# Redesigning a Minibinder for Acylphosphatase, One Trial at a Time

The target is acylphosphatase from Pseudomonadota; the sequence shown may be one domain of it.

Target sequence: MEPRKTMRVIVEGRVQGVWFRGWTVEAANAHGLDGWVRNLSDGRVEAVFSGPAERVDRMVQACRAGPPAADVKRVSAEPWAEHPGHGFHQRPTV

Starting binder, 84 residues: MTRLEREIRELKRLAREVIRYYRAVVKASGRRTPSKTEAAYLFARGILRNADDFTDEKELERVRRALRRLLAELRGMLAEAEHD

Backbone model:
């Protein structure tokens, strides 16, 4: 059984109004990951990625580039204890 | 049809073209495409799934410009790959 992990990721930069969340759903699904993505009211994007550790790492690296319209300045990742459930979806802005 | 609806239709058309050229580049190269090309594919696929949710014309314009740029890059890659 492959090692699994769950990571909380914060993305900073010009990352809202550039289709970041839609791109994230597609990319996470392509990596076979569970979790979610949402905008934060302070202009950041927050996501949780859960699945095989290698695929989570690839997803975090993909967030450093982001979608073509984004200008990502910083990606922070930390372990996250809560399992997000099955599937990958958008959550409301908080 | 409203202006927004026409722009969403054009966005979908561009996204389908990006996907078509991405697939052609992958087939012609026989290798993993650059990560930039894979990012273009995922972006375009996300557009097709979610385009009807667009309400911000400035975001729509940014995305449309990005799709046109990506399509031009993919067309160039395909032309180079097919010369082998």
């Amino acid at each position: 059984m492959e090692p699994r992990k769950t990571m909380r990721v914060i993305v900073e930069g010009r990352v809202q109004g550039v289709w970041f969340r839609g791109w994230t759903v597609e990319a996470a699904n392509a990596h076979g990951l569970d979790g979610w993505v949402r905008n934060l009211s302070d202009g950041r994007v927050e996501a949780v990625f859960s699945g095989p550790a290698e695929r989570v790492d690839r997803m975090v690296q993909a967030c450093r580039a982001g979608p073509p319209a984004a200008d990502v300045k910083r990606v922070s990742a930390e372990p996250w204890a809560e399992h997000p459930g099955h599937g990958f979806h958008q959550r409301p802005t908080v | 049809m409203t202006r927004l609806e026409r722009e969403i239709r054009e966005l979908k058309r561009l996204a389908r073209e990006v996907i078509r050229y991405y697939r052609a580049v992958v087939k012609a190269s026989g290798r993993r495409t650059p990560s930039k090309t894979e990012a273009a594919y995922l972006f375009a696929r996300g557009i097709l799934r979610n385009a009807d949710d667009f309400t911000d014309e400035k975001e729509l314009e940014r995305v449309r410009r990005a799709l046109r740029r990506l399509l031009a890059e993919l067309r160039g890659m395909l032309a180079e790959a097919e010369h082998d």

The structures and binding effects described here are all computed; plausible as they may be, they are predictions, not measurements.

## 1. I47L

Q: Position 47 is on the binder's helix 2, where Ile47 rests against the target's Trp19. Verdict on I47L?

A: Beneficial, by prediction. Leu47 keeps the contact with Trp19. The two side chains are equally greasy and equal in size, so the gain probably comes from shape, though the contacts alone don't show how. I47L joins the best design so far.

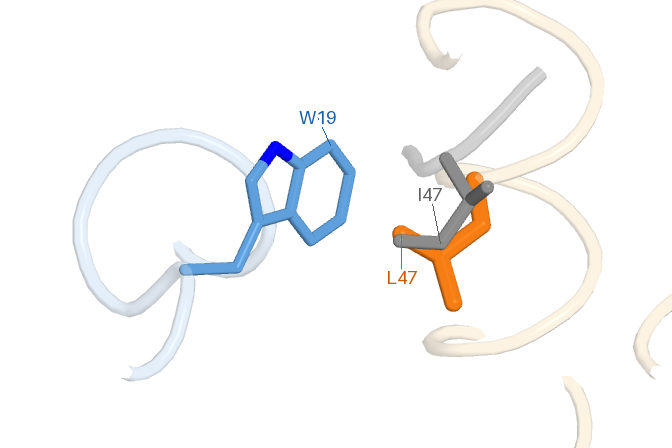
Close-up of I47L, with the old side chain in gray, the new one in orange and the target's Trp19 in blue. In every panel, a dashed line is a polar contact in that particular model; some don't hold up in repeat predictions, and the text doesn't count them.

## 2. G46A

Q: Gly46, also on helix 2, only grazes the target's Trp19 and Glu26. If G46A went into the binder, would the complex with the target be more or less stable?

A: Less stable, the model predicts. Ala46 makes fuller contact with Trp19 and Glu26, and the backbone of the binder's Ala39 gains a hydrogen bond to Trp23. Against that, the binder's Leu70 loses its contact with Pro68. Even one added methyl group may be too much bulk here. The change is dropped.

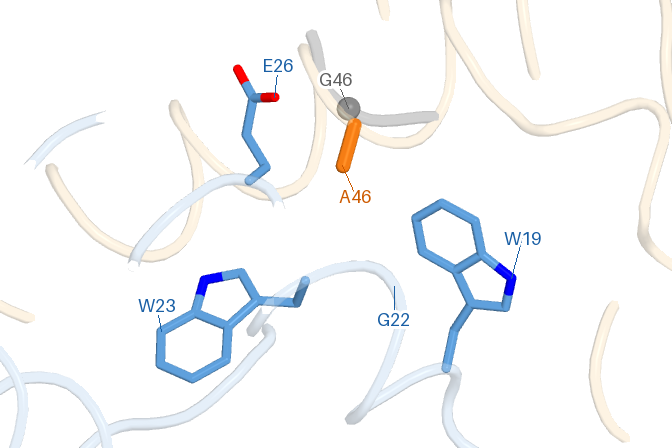
Close-up of G46A with target residues Trp19, Gly22, Trp23 and Glu26.

## 3. L42F + R62E

Q: Leu42 on helix 2 touches the target's Ala30. Arg62 on helix 3 hydrogen-bonds to the backbone of Gly17, despite sitting near the like-charged Arg14. True or false: L42F + R62E would cost the binder some of its binding to the target.

A: True; predicted binding is lost. Phe42 reaches more of the target, touching Glu26, Ala27 and Ala30. Glu62 removes the clash of like charges, but keeps only slight contact with Arg14, Gly17 and Ala69. Losing the hydrogen bond to Gly17 may be the cost, though the trial cannot separate the two changes. Neither is kept.

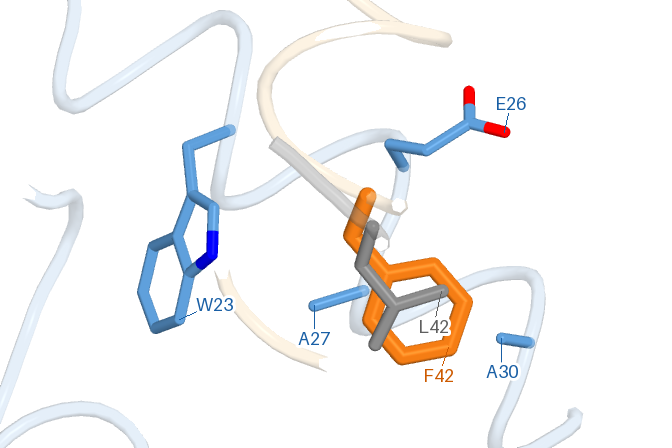
Close-up of L42F with target residues Trp23, Glu26, Ala27 and Ala30.

## 4. L47N

Q: Leu47, carried forward from the first trial, lies against the target's Trp19. So if I introduce L47N, does binding go down?

A: Yes, it is predicted to drop sharply. The model no longer places Asn47 reliably, so there are no new contacts to read. Asparagine is polar where leucine is greasy, which probably suits the broad aromatic face of Trp19 poorly. Leu47 stays.

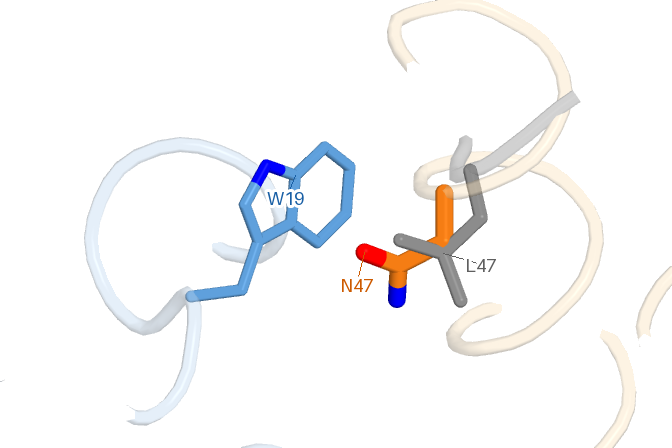
Close-up of L47N beside the target's Trp19, with the variant laid onto the earlier design's pose.

## 5. F43Y + R49K + F54I

Q: On helix 2, Phe43 touches the target's Trp19, Trp23, Pro67 and Pro68, while Arg49 pairs with Glu26. Phe54, in a loop, rests against Trp19. Verdict on F43Y + R49K + F54I?

A: Beneficial, by prediction. Tyr43 keeps all four contacts and adds a hydrogen bond to the backbone of Val18. Lys49 keeps the salt bridge to Glu26, and Ile54 still covers Trp19. The binder's Arg62 also no longer crowds Arg14. The tyrosine's extra hydrogen bond may help, but the three changes were tried only together. All three join the best design so far.

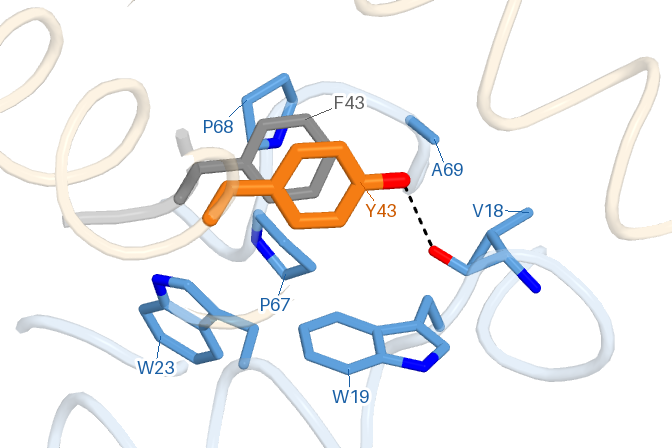
Close-up of F43Y with target residues Val18, Trp19, Trp23, Pro67, Pro68 and Ala69.

## 6. L42K + Y43F

Q: Leu42 now sits against the target's Ala27, beside the newly added Tyr43. If L42K + Y43F went into the binder, would the complex with the target be more or less stable?

A: Less stable, and by a large predicted margin. Lys42 holds no lasting contact with the target. Phe43 gives up the hydrogen bond to Val18 and the contact with Trp23. Elsewhere, the binder's Arg45 loses its salt bridge to Glu26, and Arg62 is again close to Arg14. A charged lysine probably fits badly where leucine met a small, apolar alanine, but the share of each change is unknown. Both are dropped.

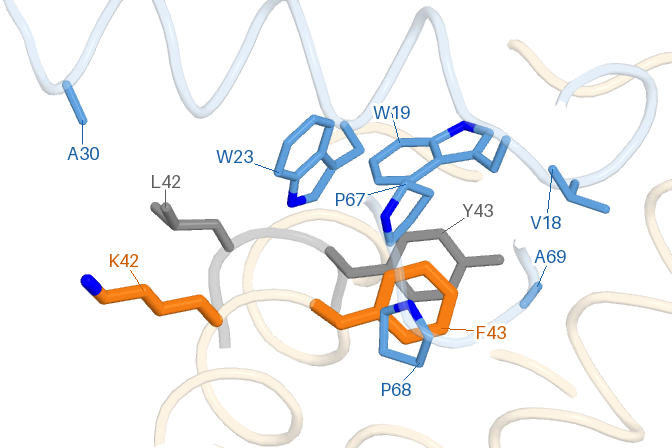
Close-up of L42K + Y43F with target residues Val18, Trp19, Trp23, Ala30, Pro67, Pro68 and Ala69.

## 7. E59R

Q: Glu59 on helix 3 touches the target's Gly17 and hydrogen-bonds to the backbone of Trp19. True or false: E59R would cost the binder some of its binding to the target.

A: True; much of the predicted binding is lost. Arg59 has no trustworthy placement in the model. The swap reverses the charge and removes the acidic group that bonded to Trp19's backbone, which likely explains the fall. As the only change in this trial, it points squarely at position 59. Glu59 stays.

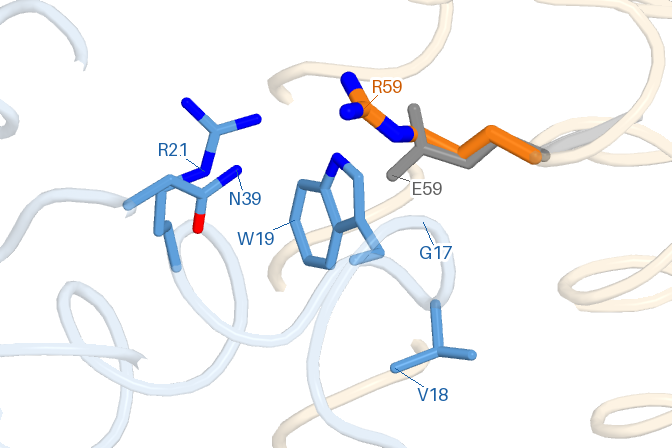
Close-up of E59R with target residues Gly17, Val18, Trp19, Arg21 and Asn39, the variant laid onto the earlier design's pose.

## 8. L42H + Y43S

Q: Leu42 and Tyr43 are both still in place, touching Ala27 and the Trp19, Trp23, Pro67 and Pro68 cluster respectively. So if I introduce L42H + Y43S, does binding go down?

A: No, it is predicted to go up. His42 keeps the contact with Ala27. Ser43 loses the tyrosine's hydrogen bond to Val18 and only skims its four former neighbors, while the binder's Glu59 gains a hydrogen bond to Val18's backbone. With so much contact given up, the listed interactions don't clearly explain the gain. Both changes join the best design so far.

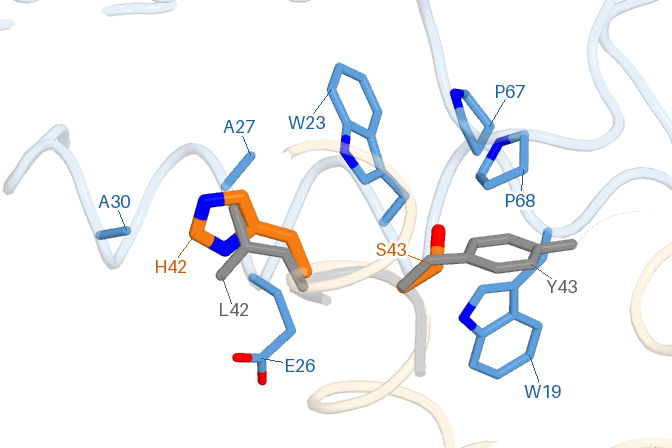
Close-up of L42H + Y43S with target residues Trp19, Trp23, Glu26, Ala27, Ala30, Pro67 and Pro68.

## 9. A39D + L47F + K49Y

Q: Three helix 2 residues change at once: Ala39, which touches the target's Trp23; Leu47, against Trp19; and Lys49, paired with Glu26. Verdict on A39D + L47F + K49Y?

A: Strongly detrimental, by prediction. None of the three new side chains is placed with confidence. Tyrosine cannot replace lysine's positive charge opposite Glu26, which is one likely loss, but the trial doesn't say which change matters most. All three are dropped.

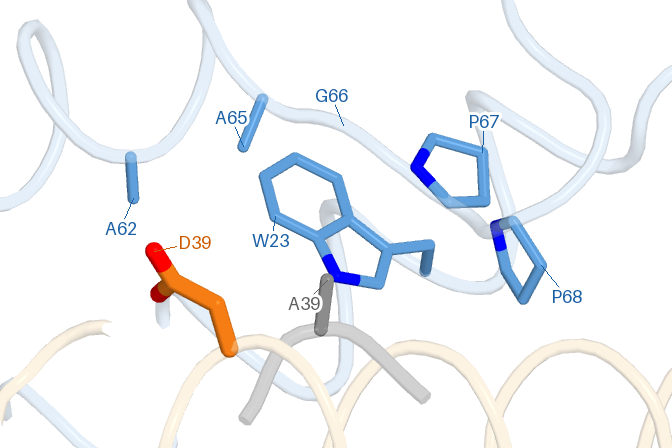
Close-up of A39D with target residues Trp23, Ala62, Ala65, Gly66, Pro67 and Pro68.

## 10. A66G + L70Q

Q: On helix 3, Ala66 touches the target's Pro68 and Ala69, and Leu70 touches Pro68. If A66G + L70Q went into the binder, would the complex with the target be more or less stable?

A: More stable, the model predicts. Gly66 makes only faint contact, while Gln70 stays on Pro68. Elsewhere on the binder, Lys36 now touches Ala65 and hydrogen-bonds to the backbone of Ala70, and Ala39's backbone bonds to Trp23. Glu59 loses its bond to Val18. The new polar contacts plausibly outweigh the losses. Both changes join the best design so far.

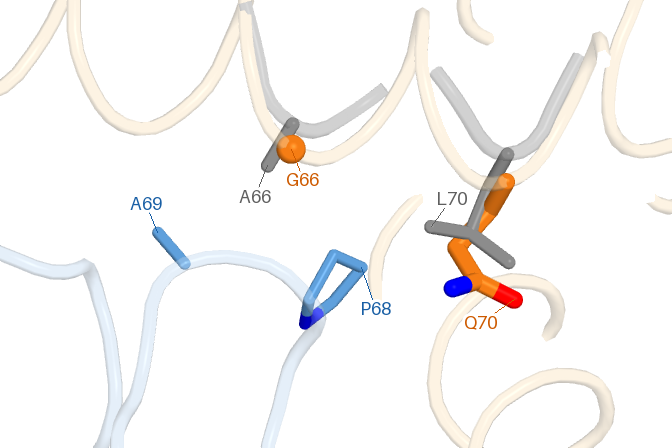
Close-up of A66G + L70Q with target residues Pro68 and Ala69.

## 11. A39S + G66F

Q: Ala39 touches the target's Trp23 and hydrogen-bonds to it through its backbone; Gly66 lies lightly by Pro68 and Ala69. True or false: A39S + G66F would cost the binder some of its binding to the target.

A: True; the predicted loss is large. Neither new side chain has a dependable position. Phenylalanine is far bulkier than glycine, so crowding at position 66 is a fair suspicion, but A39S is not cleared. Neither change is kept.

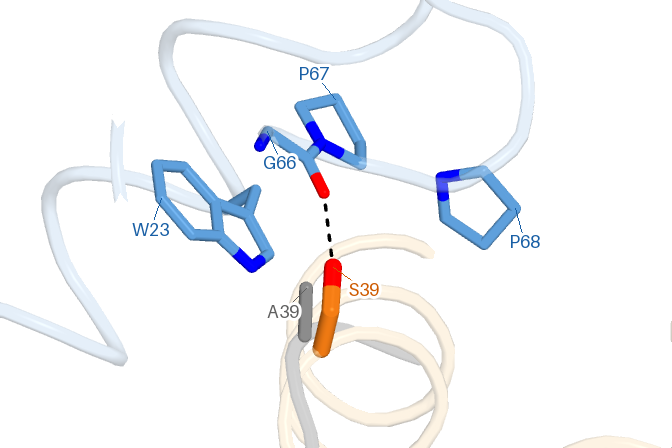
Close-up of A39S with target residues Trp23, Gly66, Pro67 and Pro68.

## 12. A40K + E59A

Q: Ala40 on helix 2 touches the target's Pro68, and Glu59 still bonds to Trp19's backbone. So if I introduce A40K + E59A, does binding go down?

A: Yes, a steep drop is predicted. The model cannot settle either residue. Alanine has no group to replace glutamate's hydrogen bond, which probably hurts; the part played by Lys40 is unknown. Both changes are dropped.

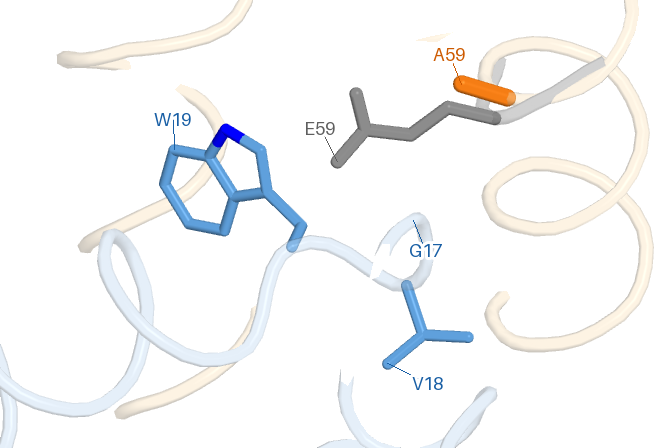
Close-up of E59A with target residues Gly17, Val18 and Trp19, the variant laid onto the earlier design's pose.

## 13. R45G + E59K

Q: Arg45 on helix 2 lies against the target's Glu26 and forms a salt bridge with it; Glu59 keeps its place by Gly17 and Trp19. Verdict on R45G + E59K?

A: Strongly detrimental, by prediction. Both new residues lack a clear pose. Glycine removes a positive charge facing Glu26, and lysine reverses the charge at position 59, so either could plausibly do harm. The best design so far is unchanged.

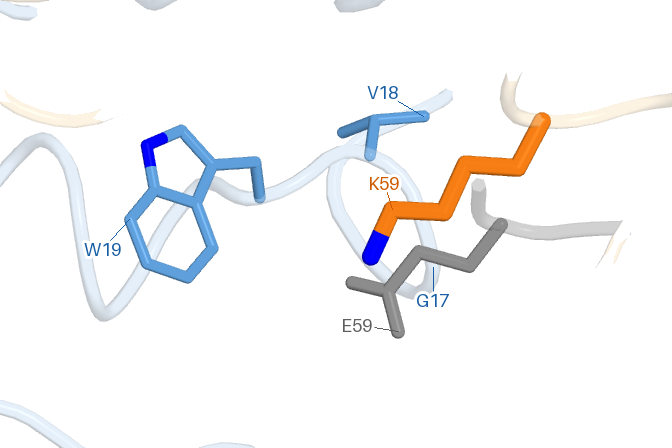
Close-up of E59K with target residues Gly17, Val18 and Trp19.

## 14. R45K + G46F

Q: Arg45 pairs with the target's Glu26, next to the lightly touching Gly46. If R45K + G46F went into the binder, would the complex with the target be more or less stable?

A: Far less stable, the model predicts. Lys45 keeps the salt bridge, and Phe46 covers Trp19, Gly22, Trp23 and Glu26. His42 and Ser43 also gain interactions with Trp23. But Lys36 loses its hydrogen bonds to the backbone of Ala65 and Pro67 and its contact with Pro68. The large ring may push the binder out of its better fit. Neither change is kept.

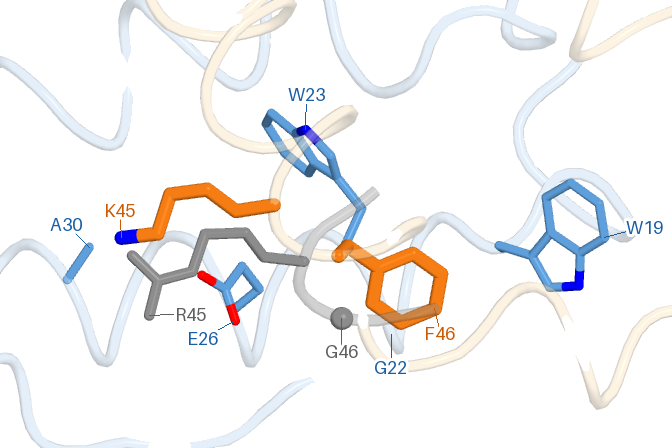
Close-up of R45K + G46F with target residues Trp19, Gly22, Trp23, Glu26 and Ala30.

## 15. H42K + S43F + Q70I

Q: His42 touches the target's Ala27, Ser43 touches Trp23 and Pro68, and Gln70 touches Pro68. True or false: H42K + S43F + Q70I would cost the binder some of its binding to the target.

A: True; a large share of the predicted binding is lost. No new side chain is placed with confidence. Lysine beside apolar Ala27 is again a plausible problem, but three changes share the result. All are dropped.

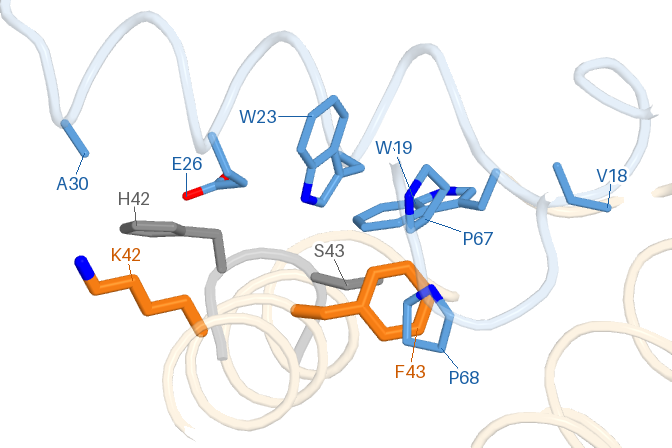
Close-up of H42K + S43F with target residues Val18, Trp19, Trp23, Glu26, Ala30, Pro67 and Pro68.

## 16. E59I + R62V + Q70Y

Q: On helix 3, Glu59 and Arg62 hydrogen-bond to the backbone of the target's Trp19 and Gly17, and Gln70 touches Pro68. So if I introduce E59I + R62V + Q70Y, does binding go down?

A: Yes, it is predicted to fall a long way. The model finds no firm position for any of the three. Isoleucine and valine cannot make the side-chain hydrogen bonds they replace, a likely reason for the loss. The original three residues stay.

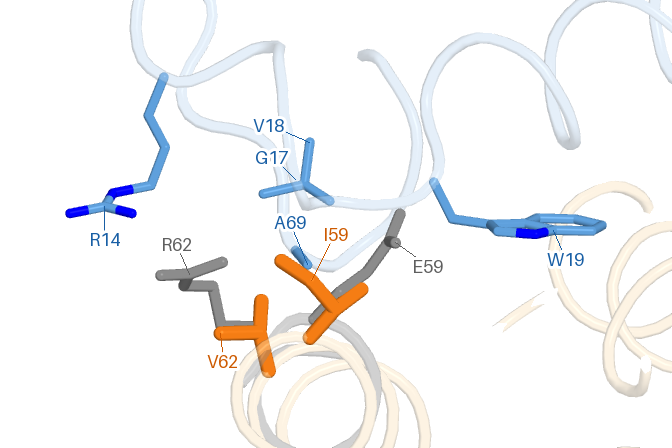
Close-up of E59I + R62V with target residues Arg14, Gly17, Val18, Trp19 and Ala69, the variant laid onto the earlier design's pose.

## 17. G76V

Q: Gly76 lies on helix 3, without steady contact with the target. Verdict on G76V?

A: Neutral, by prediction. Val76 doesn't reach the target either, which fits the lack of effect. The change is not carried forward.

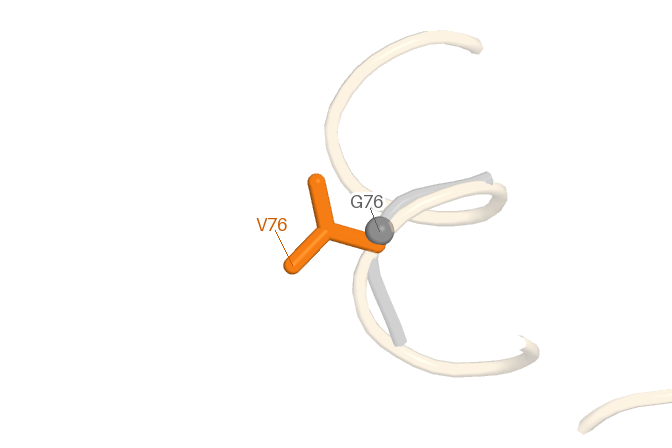
Close-up of G76V, with no target residue close enough to be drawn.

## The final design

The overall best is the design from trial 10, which carries L42H, F43S, I47L, R49K, F54I, A66G and L70Q. It is predicted to bind far better than the start.

Final binder: MTRLEREIRELKRLAREVIRYYRAVVKASGRRTPSKTEAAYHSARGLLKNADDITDEKELERVRRGLRRQLAELRGMLAEAEHD

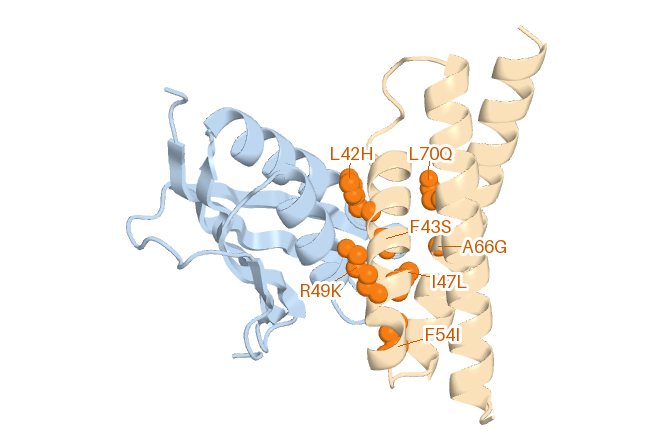
The whole final complex, with the target in pale blue, the binder in pale orange and the side chains that differ from the start as orange spheres.

## What this target wants from a binder

The predictions favor a greasy, well-shaped side chain against the target's Trp19. Leucine at position 47 does best; asparagine alone is very damaging, and phenylalanine appears only in a failed trio. Ile54 covers the same tryptophan.

Position 59 calls for glutamate, which bonds to Trp19's backbone. Arginine alone fails badly, and alanine, lysine and isoleucine all appear in failed combinations. Arg62, bonded to Gly17's backbone, also looks worth keeping despite nearby Arg14, though it was never tested alone.

Opposite Glu26, positive charge is favored at positions 45 and 49. Lysine serves at 49; at 45, arginine is the safer choice, since lysine was tried only alongside G46F.

Keep position 46 as glycine: alanine alone is worse, even with more contact. Small residues also seem to suit positions 39, 40, 43 and 66, and glutamine suits 70, but those lessons rest on combined changes. At position 42, histidine is favored, while lysine features in two heavy losses.

Above all, more contact is not always better: some losing changes touched more of the target, and one winning pair touched less.